Reading an Arginine-Rich Helix on an Acidic Protein Surface

The surface considered here is strongly acidic. Two helices and two loops of the target crowd aspartate and glutamate side chains together, with a few greasy and aromatic residues between them. The target is a DUF4303 domain-containing protein from the Terrabacteria group, and the binder is a small protein of three helices. All structures and outcomes below are computed estimates drawn from predicted interfaces; nothing has been measured, so whether any design binds is unknown.

Target sequence: MNSLKKYVFESIKSEILSWNSDVIKDIYVISLYISNSEDDPRRPMITLGYNNMEQYESALEDASDNAEAKWNFAFWLQNEELIIGDDWGENLEDGERISQWIKENNLYYSDEEEDEDFDKALKLGDEITSRFVELCVEVVKKLHEEGVIEKKFGKALPLIIHELEYYDLIAEQNKRANPKEIIKEFADWILKM

Starting binder sequence: MSLEELARAAFEEYLEDHPDPTRAEMFAFAYDFLDEHSGDFSLLMDFHKAFLRLRRRYRRRNR

On the target, Asp111, Glu114, Asp115, Asp119 and Asp126 supply helical negative charge around Phe118 and Leu122. The loops add Glu38, Asp39, Asp40, Glu163, Glu165 and Tyr167, with Arg42 as a lone positive neighbor. The binder answers mainly with helix 3, whose arginines form salt bridges along this surface, while Arg8 of helix 1 and Arg23 of helix 2 reach its edges. Each trial edits the best design so far, called the baseline.

Trial 1. The edits are His48→Met and Arg60→Gln, both in helix 3. In the baseline, His48 rests against target Glu165, and Arg60 forms salt bridges with Asp111, Glu114 and Asp115. Binding of the binder to the target, given this pair, is predicted to drop sharply, and the baseline stands. The model no longer places the binder dependably, so no new contacts can be read. Glutamine is polar but uncharged, so the loss of three salt bridges is a likely factor, though the pair cannot be separated.

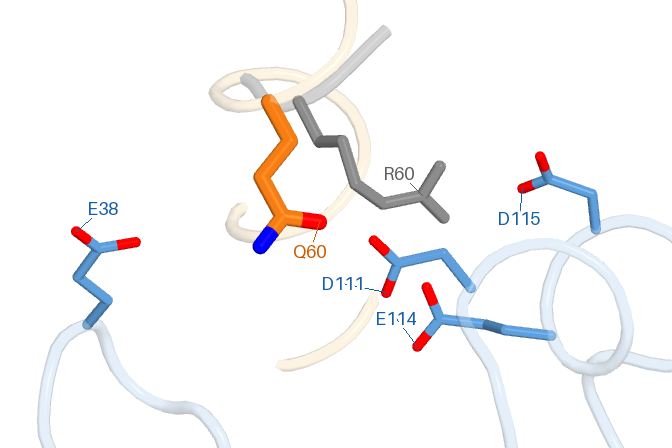
Close-up of Arg60→Gln near target Glu38, Asp111, Glu114 and Asp115, laid onto the earlier design's pose, with the old side chain gray, the new one orange and the target's residues blue. Only one of the repeated predictions is pictured each time, with dashes for its possible hydrogen bonds; the discussion ignores those that don't recur across predictions.

Trial 2. The edits are Leu54→Phe and Arg56→Gln in helix 3. Leu54 sits against target Phe118; Arg56 bridges to Asp40, Asp111 and Glu114, with the target's Arg42 close by. With both in place, the binder plausibly binds the target much worse, by prediction, and the baseline is kept. No reliable arrangement emerges to show what the new residues touch. Removing a positive charge from among three acids probably contributes; the part played by Phe54 is unknown.

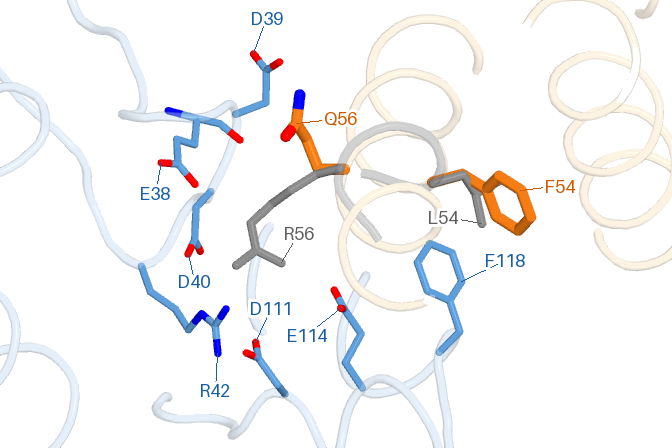
Close-up of Arg56→Gln and Leu54→Phe near target Glu38, Asp39, Asp40, Arg42, Asp111, Glu114 and Phe118, laid onto the earlier design's pose.

Trial 3. The edit is Lys49→Leu in helix 3, where the lysine forms a salt bridge with target Glu163. The change is predicted to hurt binding, and the baseline does not move. The interface is too uncertain to assign contacts to Leu49. Leucine cannot pair with a glutamate's charge, which may be the reason.

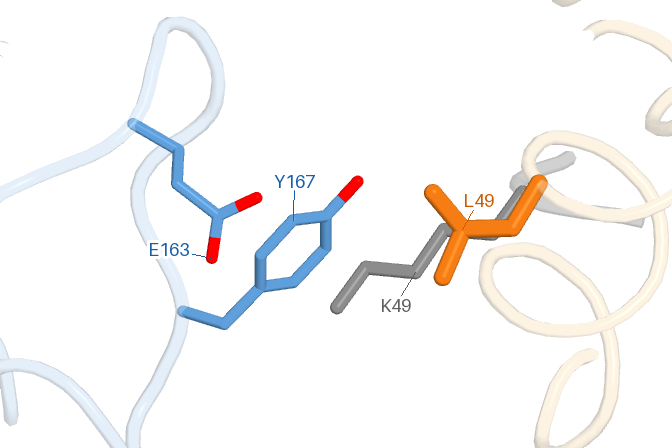
Close-up of Lys49→Leu near target Glu163 and Tyr167.

Trial 4. The edit is Arg57→Tyr in helix 3. Arg57 lies against target Glu114 and Phe118 without a salt bridge. Versus the baseline, the variant is probably an equally good binder, according to the model, and it is not carried forward. Tyr57 touches the same two residues. Around it, Arg23 loses Leu164 and Arg53 loses Phe118, while His48 gains a hydrogen bond to Tyr167. An aromatic ring can plausibly replace the arginine here because the old contacts do not rely on paired charge.

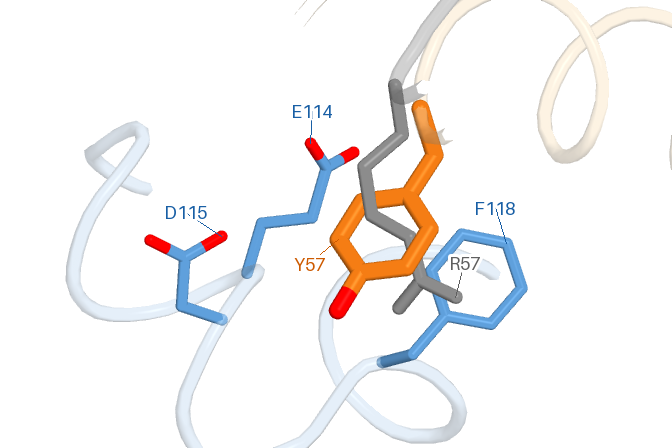
Close-up of Arg57→Tyr near target Glu114, Asp115 and Phe118.

Trial 5. The edits are Arg56→Glu in helix 3 and Arg63→Tyr in the tail after it. Arg56 bridges to target Asp40, Asp111 and Glu114, and Arg63 bridges to Glu38. The predicted call is a large reduction in binding, so the baseline remains. The binder's position becomes too doubtful for contacts to be listed. Glu56 would put negative charge among negative charges, a probable source of repulsion, but the trial does not isolate it from the tail edit.

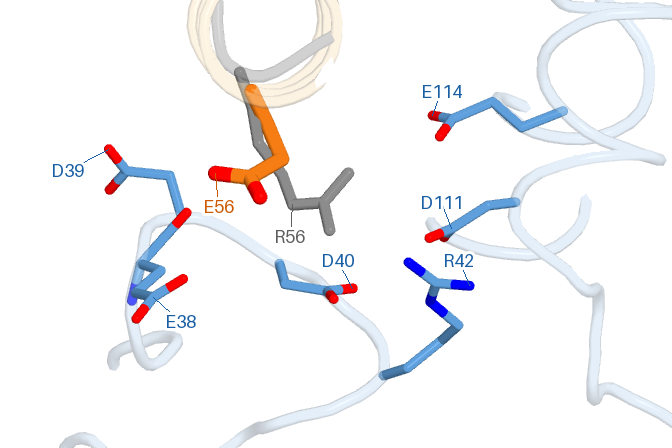
Close-up of Arg56→Glu near target Glu38, Asp39, Asp40, Arg42, Asp111 and Glu114.

Trial 6. The edit is Arg60→Glu, at the helix 3 position that bridges to target Asp111, Glu114 and Asp115. Grafting it onto the baseline is predicted to loosen the binder's grip greatly, and the edit is dropped. The model offers no trustworthy pose for Glu60. Reversing the charge in front of three acids likely turns attraction into repulsion.

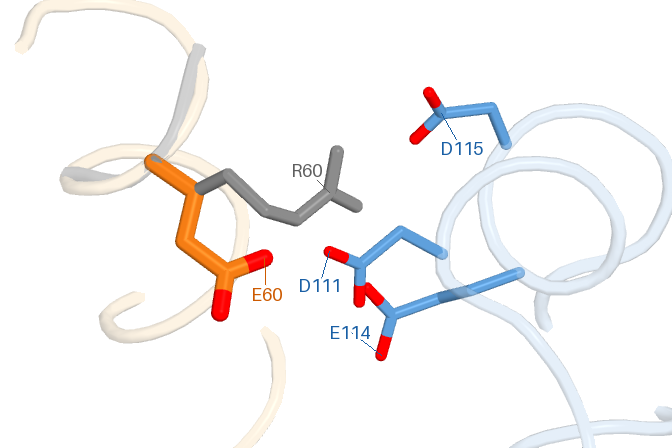
Close-up of Arg60→Glu near target Asp111, Glu114 and Asp115, laid onto the earlier design's pose.

Trial 7. The edits are Arg8→Gln in helix 1 and Arg23→Ile in helix 2. Arg8 lies on target Phe118 and bridges to Asp119; Arg23 bridges to Asp39 and Glu165 and touches Leu164. Binding is predicted to drop with this pair, and the baseline is retained. Gln8 makes only faint contact with Phe118, Asp119 and Leu122, Ile23 holds nothing steadily, and His48 loses Glu165. Two charged anchors are lost together, which probably matters, but their shares are unresolved.

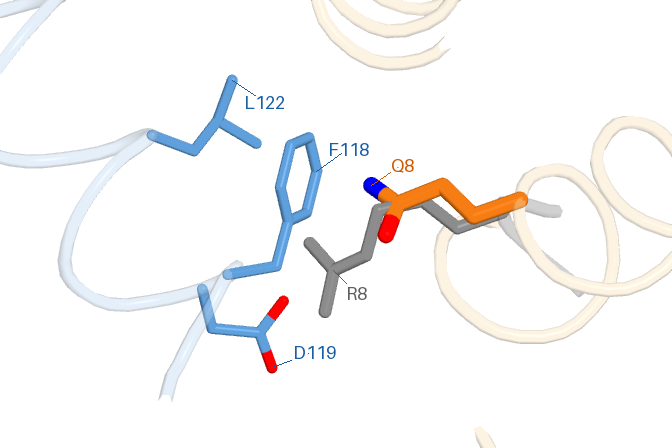
Close-up of Arg8→Gln near target Phe118, Asp119 and Leu122.

Trial 8. The edit is Arg60→Leu, again replacing the helix 3 partner of target Asp111, Glu114 and Asp115. With Leu60 in place, the binder plausibly binds the target much worse, the model suggests, and the baseline is unchanged. Its contacts cannot be assigned with confidence. A greasy side chain offers these acids no compensating charge, a likely cause of the loss.

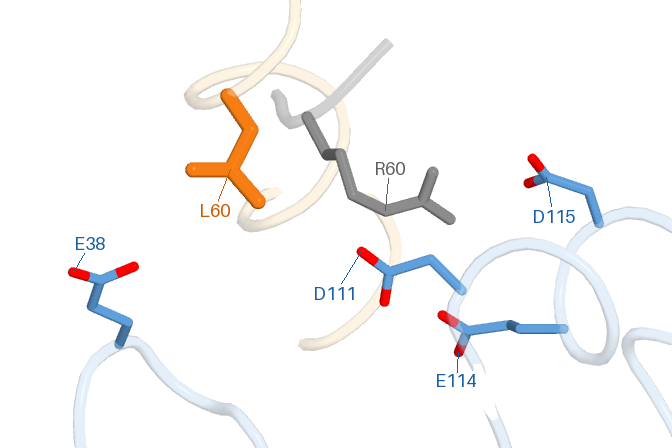
Close-up of Arg60→Leu near target Glu38, Asp111, Glu114 and Asp115.

Trial 9. The edits are Arg53→Glu and Arg56→Tyr in helix 3. Arg53 lies across target Pro41, Phe118, Leu122 and Gly125, bridges to Asp126 and hydrogen-bonds to the backbone of Leu122. Arg56 bridges to Asp40, Asp111 and Glu114. The combined change is predicted to hurt binding badly, and neither edit is kept. The modelled complex is too unsure to show replacement contacts. Together the edits remove two positive charges and add a negative one, which probably suits this acidic surface poorly.

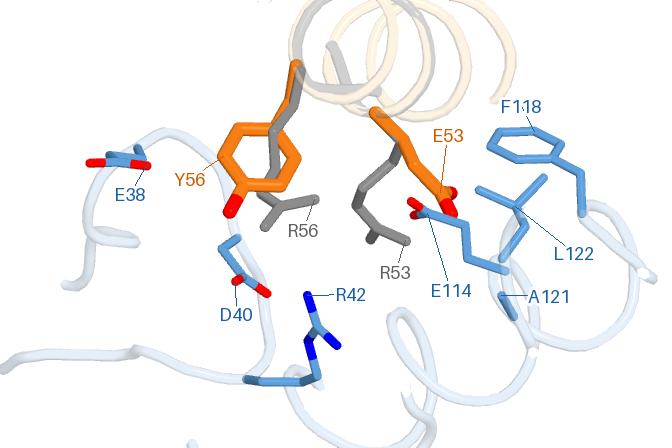
Close-up of Arg53→Glu and Arg56→Tyr near target Glu38, Asp40, Arg42, Glu114, Phe118, Ala121 and Leu122, laid onto the earlier design's pose.

Trial 10. The edits are Ala28→Gln in helix 2 and Lys49→Arg in helix 3. Ala28 has no steady contact with the target; Lys49 bridges to Glu163. Versus the baseline, this variant is probably the stronger binder, by prediction, and both edits enter the new baseline. Arg49 keeps the bridge to Glu163, and Gln28 still touches nothing steadily. Nearby, Phe27 reaches Glu165, His48 hydrogen-bonds to Tyr167 and Leu52 meets Asp39, while Arg23 leaves Leu164. These added contacts may help, but neither edit can be given the credit.

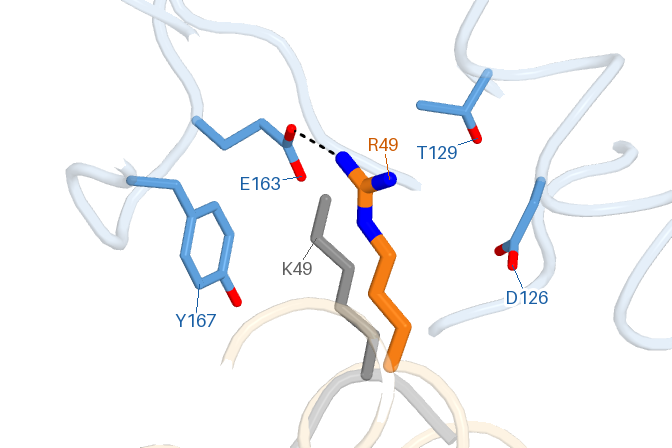
Close-up of Lys49→Arg near target Asp126, Thr129, Glu163 and Tyr167.

Trial 11. The edits are Phe27→Arg in helix 2 and Ala50→Met in helix 3. Phe27 lies against target Glu165 and Tyr167, and Ala50 against Leu122. The predicted call is enhanced binding, and both edits join the baseline. Arg27 keeps Glu165 but gives up Tyr167; Met50 stays on Leu122. Binder Glu4 now sits near Asp119, an unfavorable pairing of like charges. Positive charge beside Glu165 and a larger greasy side chain on Leu122 are both plausible gains, not separated here.

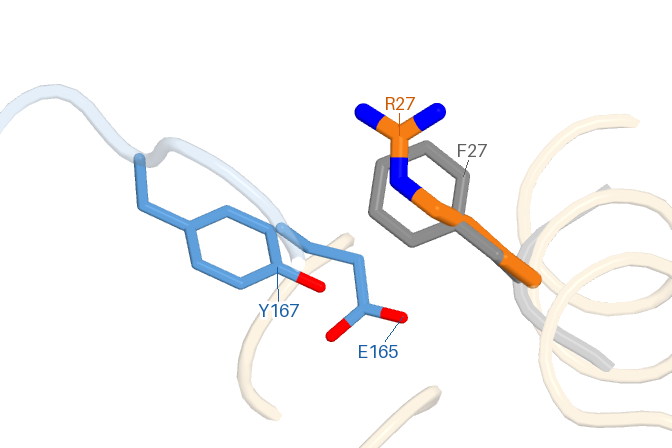
Close-up of Phe27→Arg near target Glu165 and Tyr167.

Trial 12. The edits are Arg56→His and Arg57→Phe in helix 3. Arg56 bridges to target Asp40, Asp111 and Glu114; Arg57 touches Glu114 and Phe118. Grafting the pair onto the baseline is predicted to loosen its grip, so the baseline stays. His56 touches Glu38 and Asp40 without a salt bridge, while Phe57 keeps both of the arginine's contacts. The missing bridges at position 56 are the likelier cause, though the pair leaves this open.

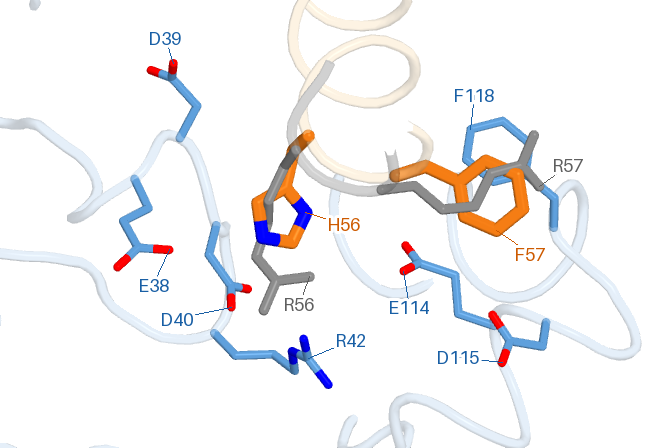
Close-up of Arg56→His and Arg57→Phe near target Glu38, Asp39, Asp40, Arg42, Glu114, Asp115 and Phe118.

Trial 13. The edits are Arg23→Phe in helix 2 and Leu54→Ser in helix 3. Arg23 bridges to target Asp39 and Glu165; Leu54 sits on Phe118. Binding is predicted to drop sharply, and the baseline is not replaced. Phe23 touches only Glu165, and Ser54 still meets Phe118. Arg27 gains a bridge to Glu165, but His48 loses both Glu165 and Tyr167. The lost charge pairing and the smaller, polar residue facing Phe118 may both contribute.

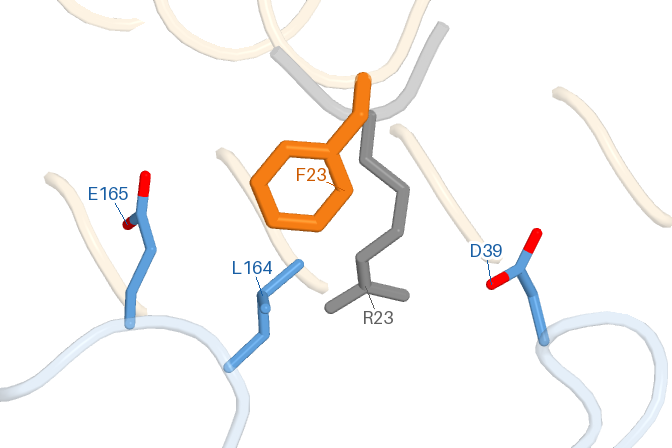
Close-up of Arg23→Phe near target Asp39, Leu164 and Glu165.

Trial 14. The edit is Arg8→Glu in helix 1, where the arginine touches target Phe118 and bridges to Asp119. With Glu8, the binder plausibly binds the target worse, in the model's estimate, and the edit is set aside. Glu8 still lies on Phe118, but the bridge is gone. Placing an acid where a base pairs with Asp119 is a likely explanation.

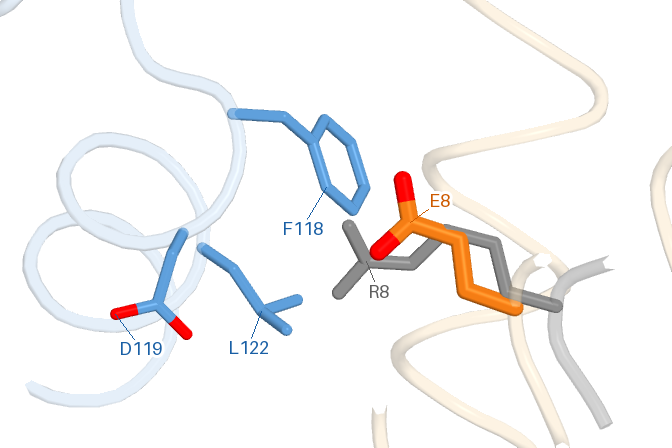
Close-up of Arg8→Glu near target Phe118, Asp119 and Leu122.

Trial 15. The edits are Arg59→Ser and Arg60→Lys in helix 3. Arg59 only grazes target Asp39, whereas Arg60 bridges to Asp111, Glu114 and Asp115. The paired change is predicted to hurt binding greatly, and the baseline holds. No dependable contacts can be described for either new residue. Lys60 keeps the positive charge, so charge alone may not be enough at this position, but the loss of Arg59 clouds that reading.

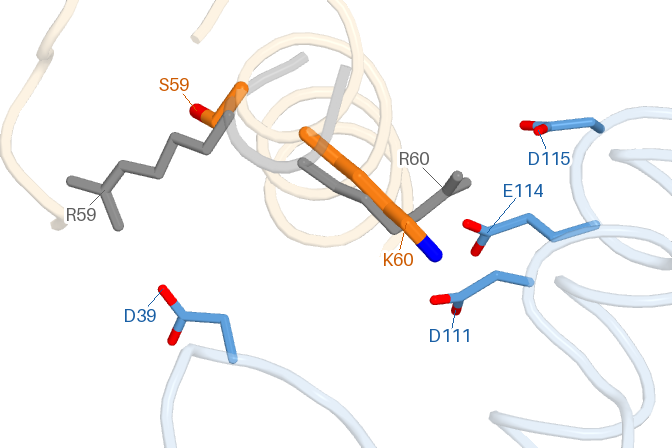
Close-up of Arg60→Lys and Arg59→Ser near target Asp39, Asp111, Glu114 and Asp115, laid onto the earlier design's pose.

Trial 16. The edit is Arg60→His, at the same meeting point with target Asp111, Glu114 and Asp115. Versus the baseline, the variant is probably a much weaker binder, by prediction, and Arg60 is retained. The placement is again too uncertain to interpret. Histidine is shorter than arginine and often uncharged, so it probably pairs less well with three acids.

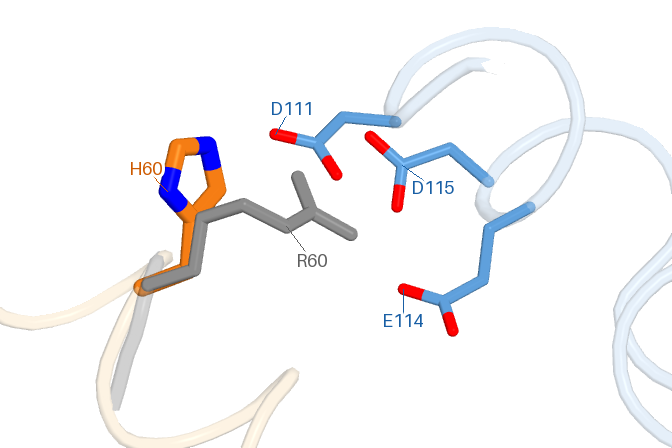
Close-up of Arg60→His near target Asp111, Glu114 and Asp115, laid onto the earlier design's pose.

Trial 17. The edit is Met45→Trp in helix 3. Met45 lies on target Tyr167 and Leu169. The predicted call is reduced binding, and the baseline keeps its methionine. Trp45 reaches Glu163, Glu165 and Tyr167 but leaves Leu169. Arg27 gains a bridge to Glu165, yet Arg23 loses its own, and His48 loses both Glu165 and Tyr167. The bulky tryptophan may be disturbing its neighbors' contacts.

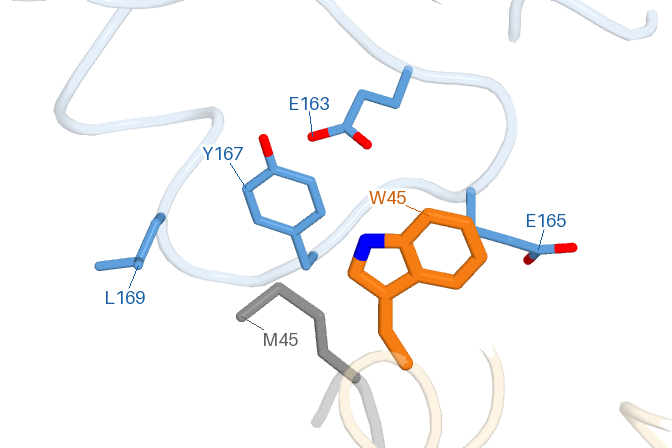
Close-up of Met45→Trp near target Glu163, Glu165, Tyr167 and Leu169.

Trial 18. The edit is Arg53→Ala in helix 3. In the current baseline, Arg53 touches target Pro41, Phe118, Leu122 and Gly125 and hydrogen-bonds to the backbone of Ala121 and Leu122. Grafting alanine here is predicted to improve the binder's grip, and the edit is carried into the baseline. Ala53 touches only Phe118, and Arg57 loses Glu114. The contacts do not explain a gain that comes with fewer of them.

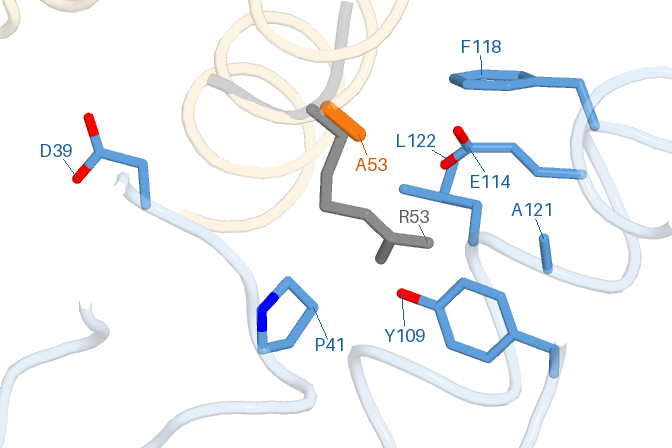
Close-up of Arg53→Ala near target Asp39, Pro41, Tyr109, Glu114, Phe118, Ala121 and Leu122.

The overall best is therefore the design from Trial 18, carrying Phe27→Arg, Ala28→Gln, Lys49→Arg, Ala50→Met and Arg53→Ala. It is predicted to bind far better than the start, with a confidently modelled interface.

Final binder sequence: MSLEELARAAFEEYLEDHPDPTRAEMRQFAYDFLDEHSGDFSLLMDFHRMFLALRRRYRRRNR

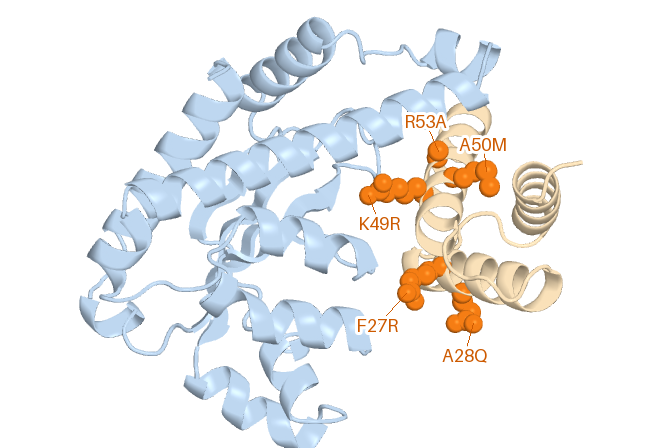
The whole final complex, with the target pale blue, the binder pale orange and the side chains that differ from the start shown as orange spheres.

What this target wants from a binder, as far as the predictions favor anything, is well-placed positive charge. Arg60, facing Asp111, Glu114 and Asp115, is the clearest case: glutamate, leucine and histidine each fail there alone, and glutamine and lysine fail in pairs. Arg56 also appears worth keeping beside Asp40 and Asp111, though each of its replacements is tested with another edit. Arg8 suits Asp119, with glutamate alone predicted to weaken binding. Arg23 seems useful near Asp39 and Glu165, but only paired edits test it.

Position 49 favors a positive side chain for Glu163: leucine alone loses, while arginine appears in a winning pair. Arginine at 27 and methionine at 50 also arrive in a winning pair, so their separate worth is unsettled. Among the greasy contacts, Met45 is preferred to tryptophan against Tyr167 and Leu169. Leu54 looks sensible against Phe118, although its replacements are never tested alone.

Not every arginine is needed. Tyrosine serves about as well at 57, and alanine is favored at 53. The main thing to avoid is negative charge facing the target's acids. The next is trading an arginine that forms several salt bridges for a neutral residue, and the last is adding bulk that costs neighboring residues their contacts.